# Reshaping a nanobody against a UspA domain protein

We began with a nanobody of 124 residues, modelled against a largely helical patch of a UspA domain-containing protein from Liquorilactobacillus nagelii.

The target sequence: MTQPYQRILFATDQSENNITALERTAEYANKNNIQLDILYVLDPAIAGFGNTQIELSSESLYHLEEKSIGQLEIIKRRLIISGSSIYQVHVHLRIGDPRIIVAQEFPTEYQNDLIVLSSSRKNHLQRFFTGSVSSYVIKNAQADVVVMH

The starting nanobody: DVQLVESGGGLVQPGGSLRLSCAYSGSTDKFFSLDWYRQAPGKERELVAGILRDFLIDADSTNYADSVKGRFTISRDSAKNTVYLQMNSLKPEDTAVYYCNAKKRPGRDTEDYWGQGTQVTVSS

The predicted pose of the binder on its target:
Amino acid sequence: MTQPYQRILFATDQSENNITALERTAEYANKNNIQLDILYVLDPAIAGFGNTQIELSSESLYHLEEKSIGQLEIIKRRLIISGSSIYQVHVHLRIGDPRIIVAQEFPTEYQNDLIVLSSSRKNHLQRFFTGSVSSYVIKNAQADVVVMH
Amino acid sequence: DVQLVESGGGLVQPGGSLRLSCAYSGSTDKFFSLDWYRQAPGKERELVAGILRDFLIDADSTNYADSVKGRFTISRDSAKNTVYLQMNSLKPEDTAVYYCNAKKRPGRDTEDYWGQGTQVTVSS
């Protein structure tokens, strides 16, 4: 790649391990005057009760949406306190399949030319970015993809 | 339509105190954050203090920039639709235009609303 990036997409699972990678990405974006979109994808199939995939009611989904965007705003505040520009850092919530949204739908809408994923090696139930999401994004995104460790 | 009006700025000596007020009106019942920012000449606007709804504990949380912790206190009077910034032990470095910011209920993207600002000058 010989062209500077203009707009980075960071797909987050909102875990603490993701925060370190996000902070590094935000620092890079700030130093280079790059727009940063921080995206959390709420997958209703994974948010179902127990091991059963249950479609959430409209009311339950609404509350989960509010919680999710509130947590994203906390992340944005952390970045702003650390020196990021309020005009360059944006947070987003989407509902649906993270593979399709991160690889195709969101970057088409926002024209992101770099997608950053964070790989977690910890064995936690919060492994939102499974190998299948990362593999799908690498195979199917038109933007450049970076996986941070 | 949301409106924010700041007041309480002025000239104060180092070590002094000021209390800023931000009166908010309009469709205000769905704010999830109310914040104070400041912008010094030649610098970017920066977060000073904020109140954010924490949905995990069903309560509001407060946040402060490191440069003002222990000196500034943010508070809210919901009955008066006003957020306050109590500024104690003021330093020349606190000289800036102070802005009130509100964010309404999150959807896909955040909606930001800004006041016109109030000048704070800390000088001998």

Numbering runs sequentially along each chain and follows no antibody scheme. All structures and binding effects here were computed, and none was tested experimentally.

All three binding loops met the target's helix. In CDR1, F32 lay against target E73, and D35 formed a salt bridge with target R77. In CDR2, L52, F55 and L56 covered target residues from E66 to R77, and in CDR3, R105 paired with target E66. Framework residues Y37, R45 and W114 gathered around I86 in a target loop.

## F55Y

Our first mutant carried F55Y, and what followed was better predicted binding. In CDR2, phenylalanine had touched target E66 and G70, while tyrosine kept only G70. Elsewhere, binder F32, E44 and L47 gained contacts with target G70, Y87 and R77, respectively, and binder L56 left target K67. The hydroxyl had no evident partner, so the benefit may have come from this resettling. The mutant became the parent sequence, the base for further substitutions.

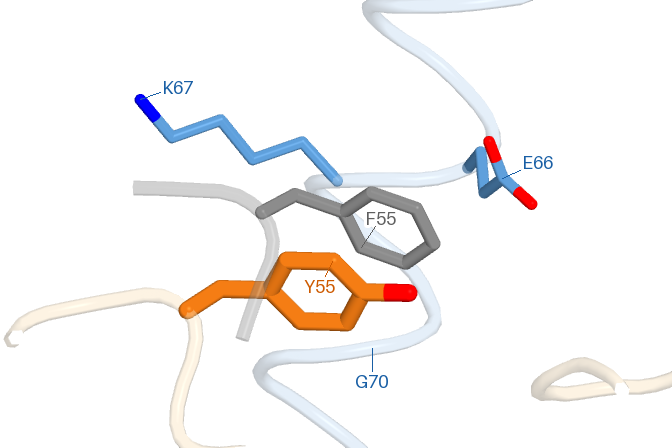
F55Y is shown near target E66, K67 and G70, with the old side chain gray, the new one orange and target residues blue. Each close-up shows one of several predicted models, with close polar atoms joined by dashes; the discussion ignores those that don't recur across predictions.

## D35W+D54L

All told, D35W+D54L was predicted to bind far more weakly, and we kept the parent sequence. Binder D35 had paired with target R77, while D54 in CDR2 only grazed target I74. The mutant could not be placed reliably. Trading a salt bridge for a bulky neutral ring was a plausible cause, though neither substitution was tried alone.

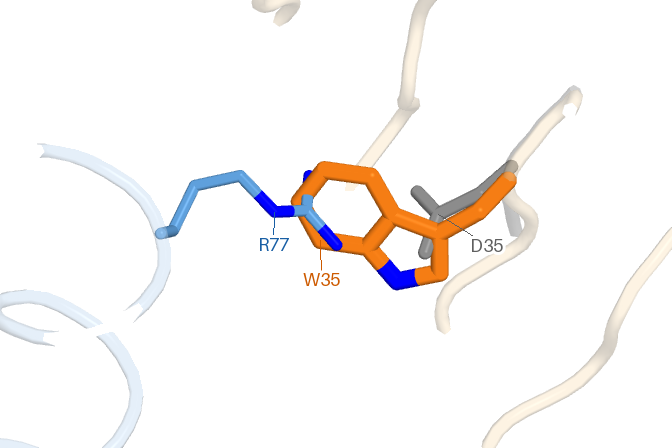
D35W is laid onto the earlier pose, beside target R77.

## K103N

With K103N, predicted affinity declined steeply from the parent sequence, and the mutant was dropped. This CDR3 lysine had no stable target partner, yet its replacement left the binding arrangement uncertain. The contacts did not explain why.

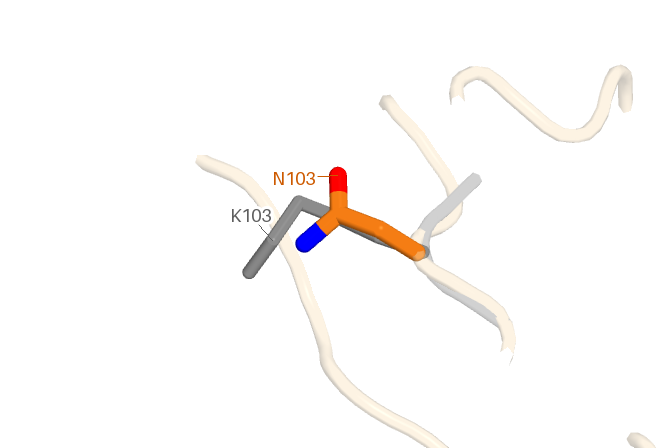
K103N is laid onto the earlier pose, with no target residue close enough to draw.

## L52E+G107K

For L52E+G107K, expected affinity went far down, and neither substitution was kept. L52 in CDR2 had rested on target I74 and R77, and the backbone of G107 in CDR3 had hydrogen-bonded to target E73. No dependable complex emerged. A charge beside the nonpolar I74 might have been costly, as might a long side chain in place of glycine.

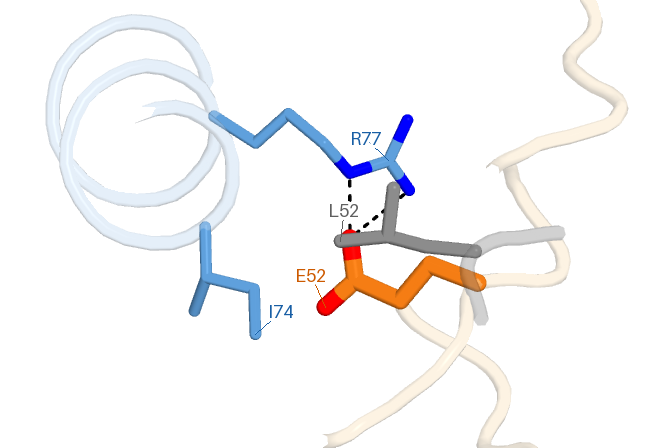
L52E is shown with target I74 and R77.

## L52I

When the binder carried L52I, its predicted affinity rose, giving us a new parent sequence. Isoleucine met target I74 and R77, just as leucine had. Its different branching may have fitted that surface better while keeping the position hydrophobic.

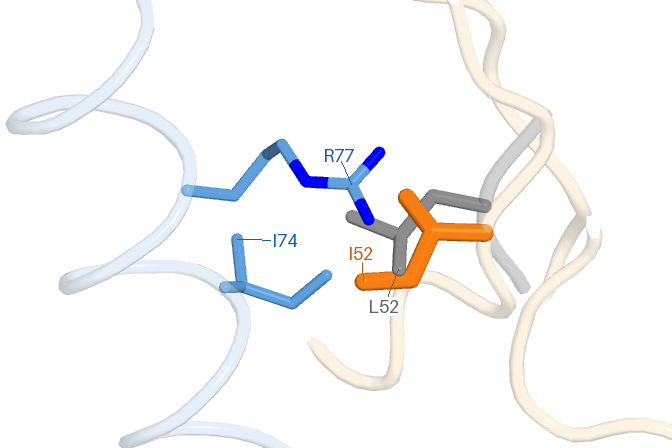
L52I is shown with target I74 and R77.

## G50N+P106W

Once G50N+P106W was introduced, the binder was expected to hold far more loosely, so the pair was discarded. G50 in CDR2 had brushed target R77, and P106 in CDR3 had sat against target E66, I69 and G70. The mutant had no reliable placement. Both substitutions added bulk, so either might have crowded the helix.

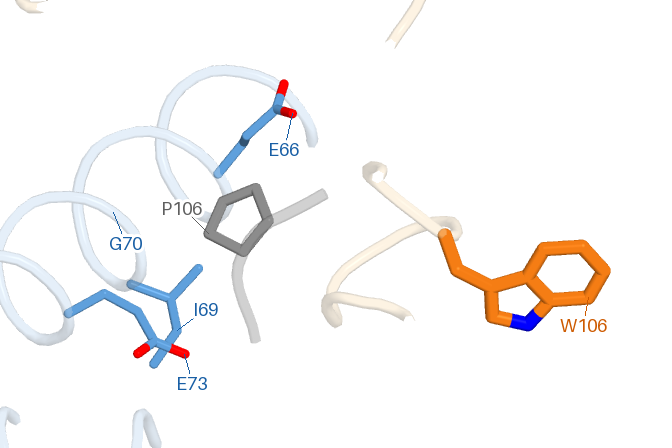
P106W is laid onto the earlier pose, near target E66, I69, G70 and E73.

## F32S+D35S

Next came F32S+D35S, and a large predicted impairment followed. In CDR1, F32 had covered target G70 and E73, and D35 had paired with target R77. Serine offered neither the broad ring nor the charge, which may be why no convincing complex was found. We could not divide the blame, and the parent sequence stood.

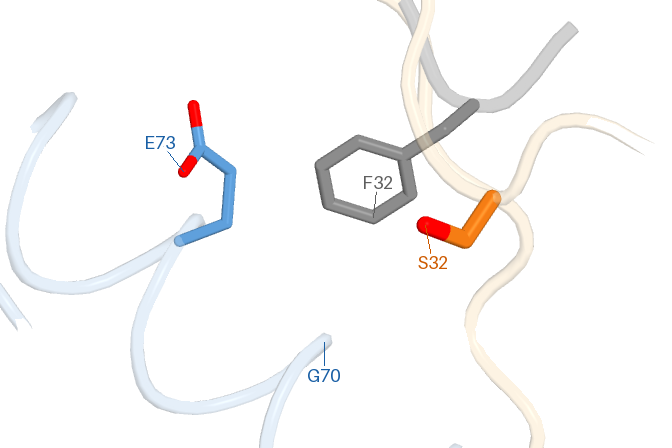
F32S is shown with target G70 and E73.

## L56N+T110S

Taken together, L56N+T110S bound more strongly in the predictions and became the parent sequence. In CDR2, L56 had simply leaned on target Q71, whereas asparagine hydrogen-bonded to it, a natural pairing of two amides. Binder position 110, in CDR3, had no stable contact before or after. The new bond was a tempting explanation, but the substitutions were never separated.

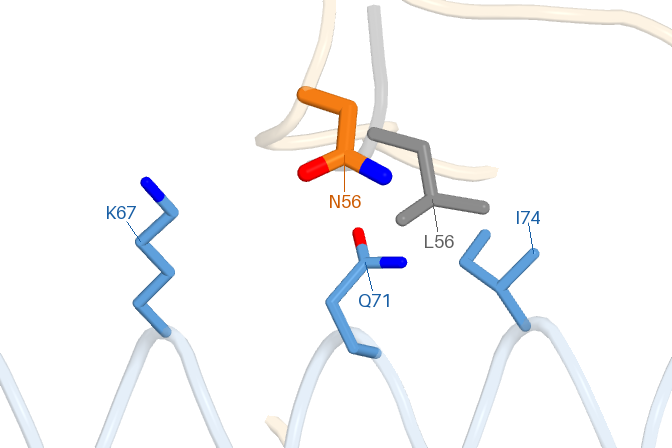
L56N is shown with target K67, Q71 and I74.

## R108E

With R108E, predicted affinity scarcely departed from that of the parent sequence, which we retained. The CDR3 arginine had no lasting partner, and glutamate only skimmed target V91. Reversing the charge probably mattered little because the position was so lightly engaged.

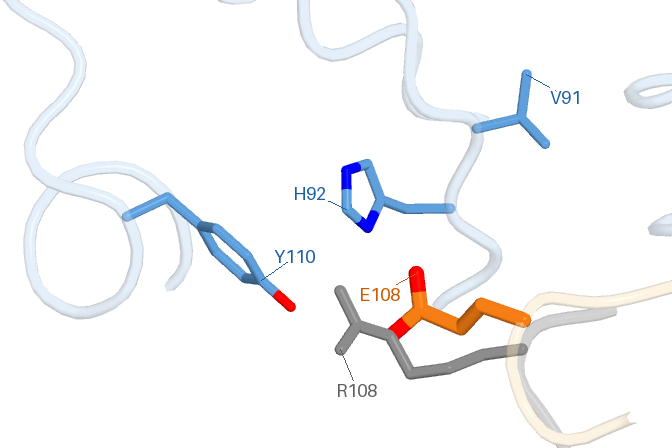
R108E is shown with target V91, H92 and Y110.

## D109R

For D109R, expected affinity was essentially flat, and the substitution was not kept. Neither side chain at this CDR3 position held on to the target. Binder R45 lost contact with target Y87, at no apparent cost.

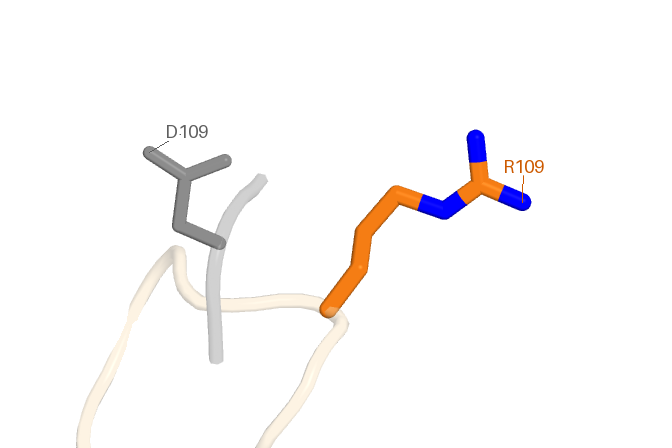
D109R is shown with no target residue close enough to draw.

## K103N on the updated parent sequence

When the current parent sequence carried K103N, its predicted affinity fell sharply, and the mutant was set aside. Lysine had only grazed target E73, while asparagine hydrogen-bonded to it, and the whole binder shifted. Binder S33 and R45 gained hydrogen bonds to target R77 and Y87, and binder L47 reached target I81. However, framework E44 lost its bond to target S85, and both E44 and R45 lost their packing against Y87. The new bonds apparently did not repay the rearrangement.

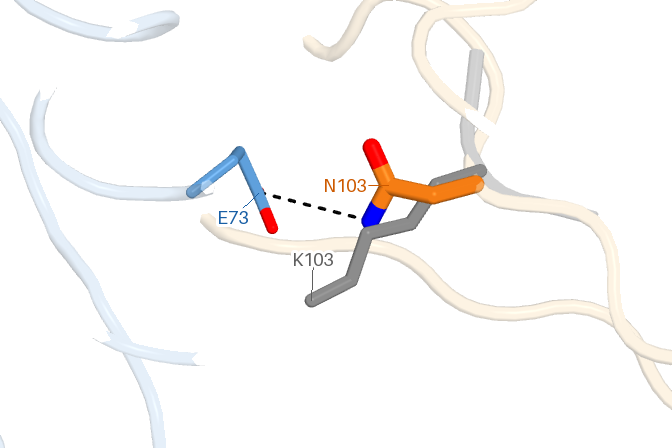
K103N is shown near target E73, with the old binder laid onto the new pose.

## K103N+D109R

Once K103N+D109R was in place, the modelled binder held more loosely, and we kept the parent sequence. Binder position 103 lost its faint touch on target E73, and position 109 remained unengaged. So small a change in contacts did not explain the decline.

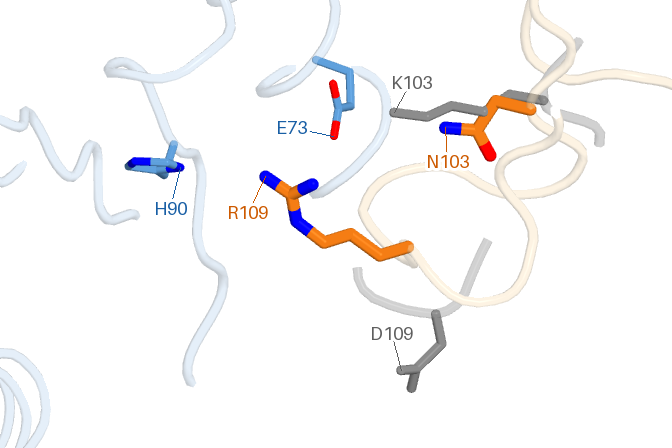
K103N+D109R is shown with target E73 and H90.

## G107R

The binder was then changed by G107R, and predicted binding suffered badly. The glycine's backbone hydrogen bond to target E73 disappeared, and arginine found no stable partner despite the acidic helix. Glycine may have allowed a loop shape that arginine could not easily adopt. The parent sequence stayed.

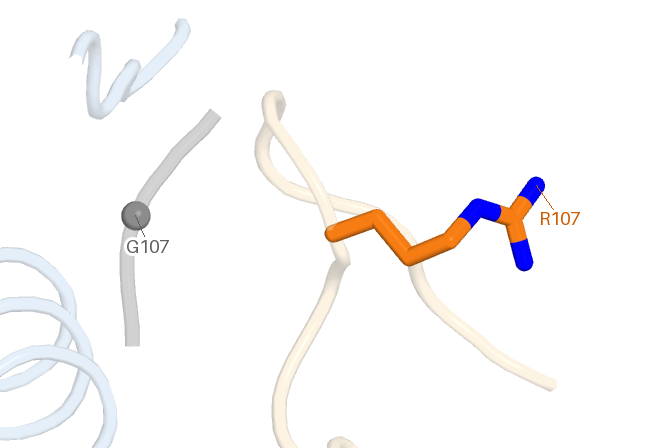
G107R is shown with the old binder laid onto the new pose and no target residue close enough to draw.

## Y55F+R105E

Overall, Y55F+R105E was predicted to bind more weakly and was discarded. Y55 had by now rested on target K67 and G70, but phenylalanine kept only G70. Binder R105 had hydrogen-bonded to target Y62, whereas glutamate made no lasting contact. Binder R45 and P106 also left target Y87 and E66. Both the reversal of an earlier gain and a negative charge near target glutamates could have contributed.

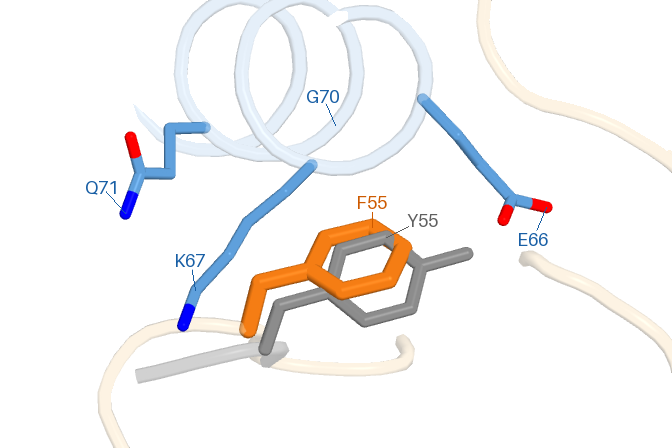
Y55F is shown with target E66, K67, G70 and Q71.

## P106S

P106S brought no real departure in computed affinity, so the parent sequence remained. Serine gave up proline's contacts with target E66, I69 and G70. Binder F32 left target G70, and binder R105 and G107 lost their bonds to target Y62 and E73. In apparent compensation, binder L47 reached target I81, and binder I52 and K103 settled against E73. The G107 backbone bond therefore seemed dispensable.

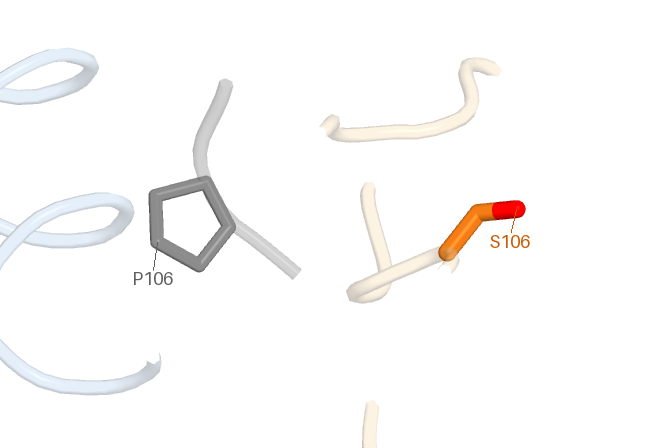
P106S is shown with the old binder laid onto the new pose and no target residue close enough to draw.

## G50Y+D54N

For G50Y+D54N, predicted affinity stayed about level, and the pair was not adopted. Two glancing CDR2 contacts became fuller, with Y50 against target R77 and I81 and N54 against target I74. Binder S33 bonded to R77 and binder L47 reached I81, but framework N63 lost its hold on R77, and R45 left target Y87. Gains and losses seemed to cancel, and bulk at position 50 was evidently tolerable here.

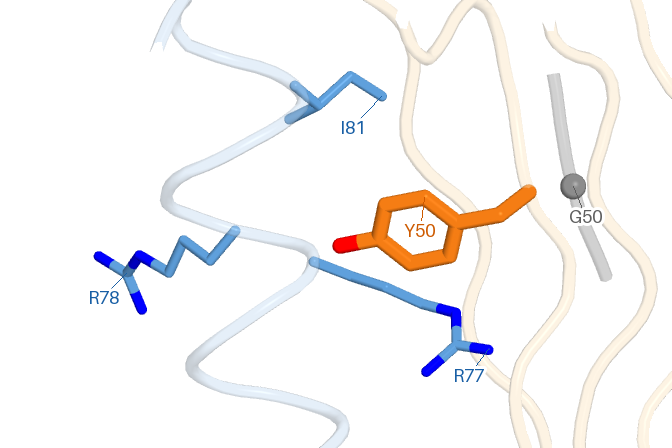
G50Y is shown with target R77, R78 and I81.

## S33V

When the binder carried S33V, its expected affinity fell a long way, and we retained serine. That CDR1 residue had brushed target R77, while valine lay against target E73. Binder I52 and K103 also gained contact with E73, and R105 with target Y62, but P106 left target G70 and G107 lost its bond to E73. Perhaps nonpolar atoms enclosed the glutamate without satisfying its charge.

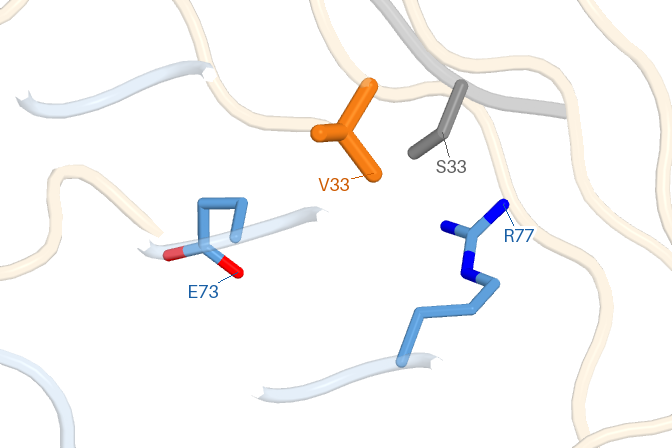
S33V is shown with target E73 and R77.

## K103N+P106G

Once K103N+P106G was introduced, the binder was predicted to hold more tightly, and it became the parent sequence. N103 grazed target E73 as lysine had, and G106 surrendered proline's contacts with target E66, I69 and G70. Binder F32 took up E66 and I69, and binder I52 reached E73, although the R105 bond to target Y62 and the G107 bond to E73 were lost. K103N alone had done badly, so a more flexible loop may have accommodated it, but P106G was never tried alone.

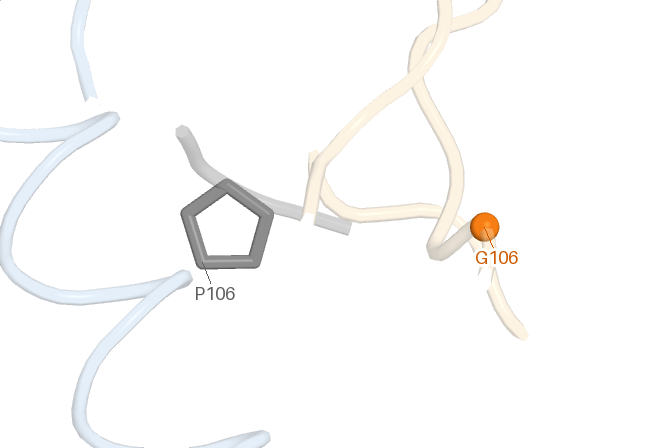
P106G is shown with the old binder laid onto the new pose and no target residue close enough to draw.

## L52I+F55Y+L56N+K103N+P106G+T110S

These substitutions together made the best design, which had a confidently modelled interface and was predicted to bind far better than the start.

Its sequence: DVQLVESGGGLVQPGGSLRLSCAYSGSTDKFFSLDWYRQAPGKERELVAGIIRDYNIDADSTNYADSVKGRFTISRDSAKNTVYLQMNSLKPEDTAVYYCNANKRGGRDSEDYWGQGTQVTVSS

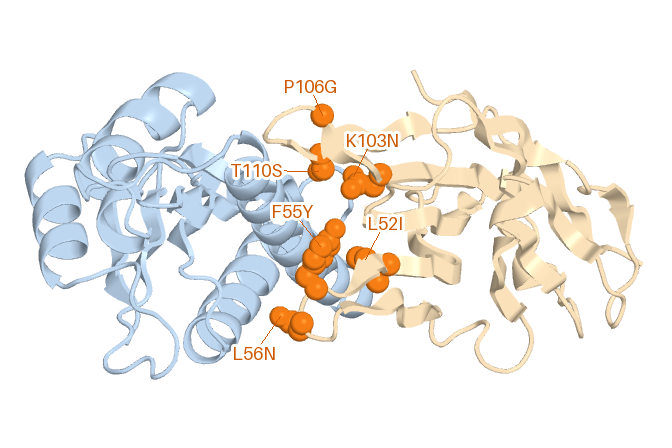
The final complex is shown with the target pale blue, the binder pale orange and side chains that differ from the start as orange spheres.

So what did this target want? The predictions favored aromatic and hydrophobic cover along its helix: binder F32 over target E66, I69, G70 and E73, binder I52 over E73, I74 and R77, and binder Y55 over K67 and G70. They also favored complementary polar partners. Target R77 was held by binder D35 and N63, target E65 by binder R105 and R108, and target E73 by binder S110. In the framework, Y37 and W114 covered target I86, while E44 and R45 met target S85 and Y87.

The predictions argued against valine at binder position 33, long basic residues at 107, and combinations that removed F32 or D35, made 52 or 105 acidic, or put tryptophan at 106. They favored N56 as a pair with S110, and N103 only in the company of G106.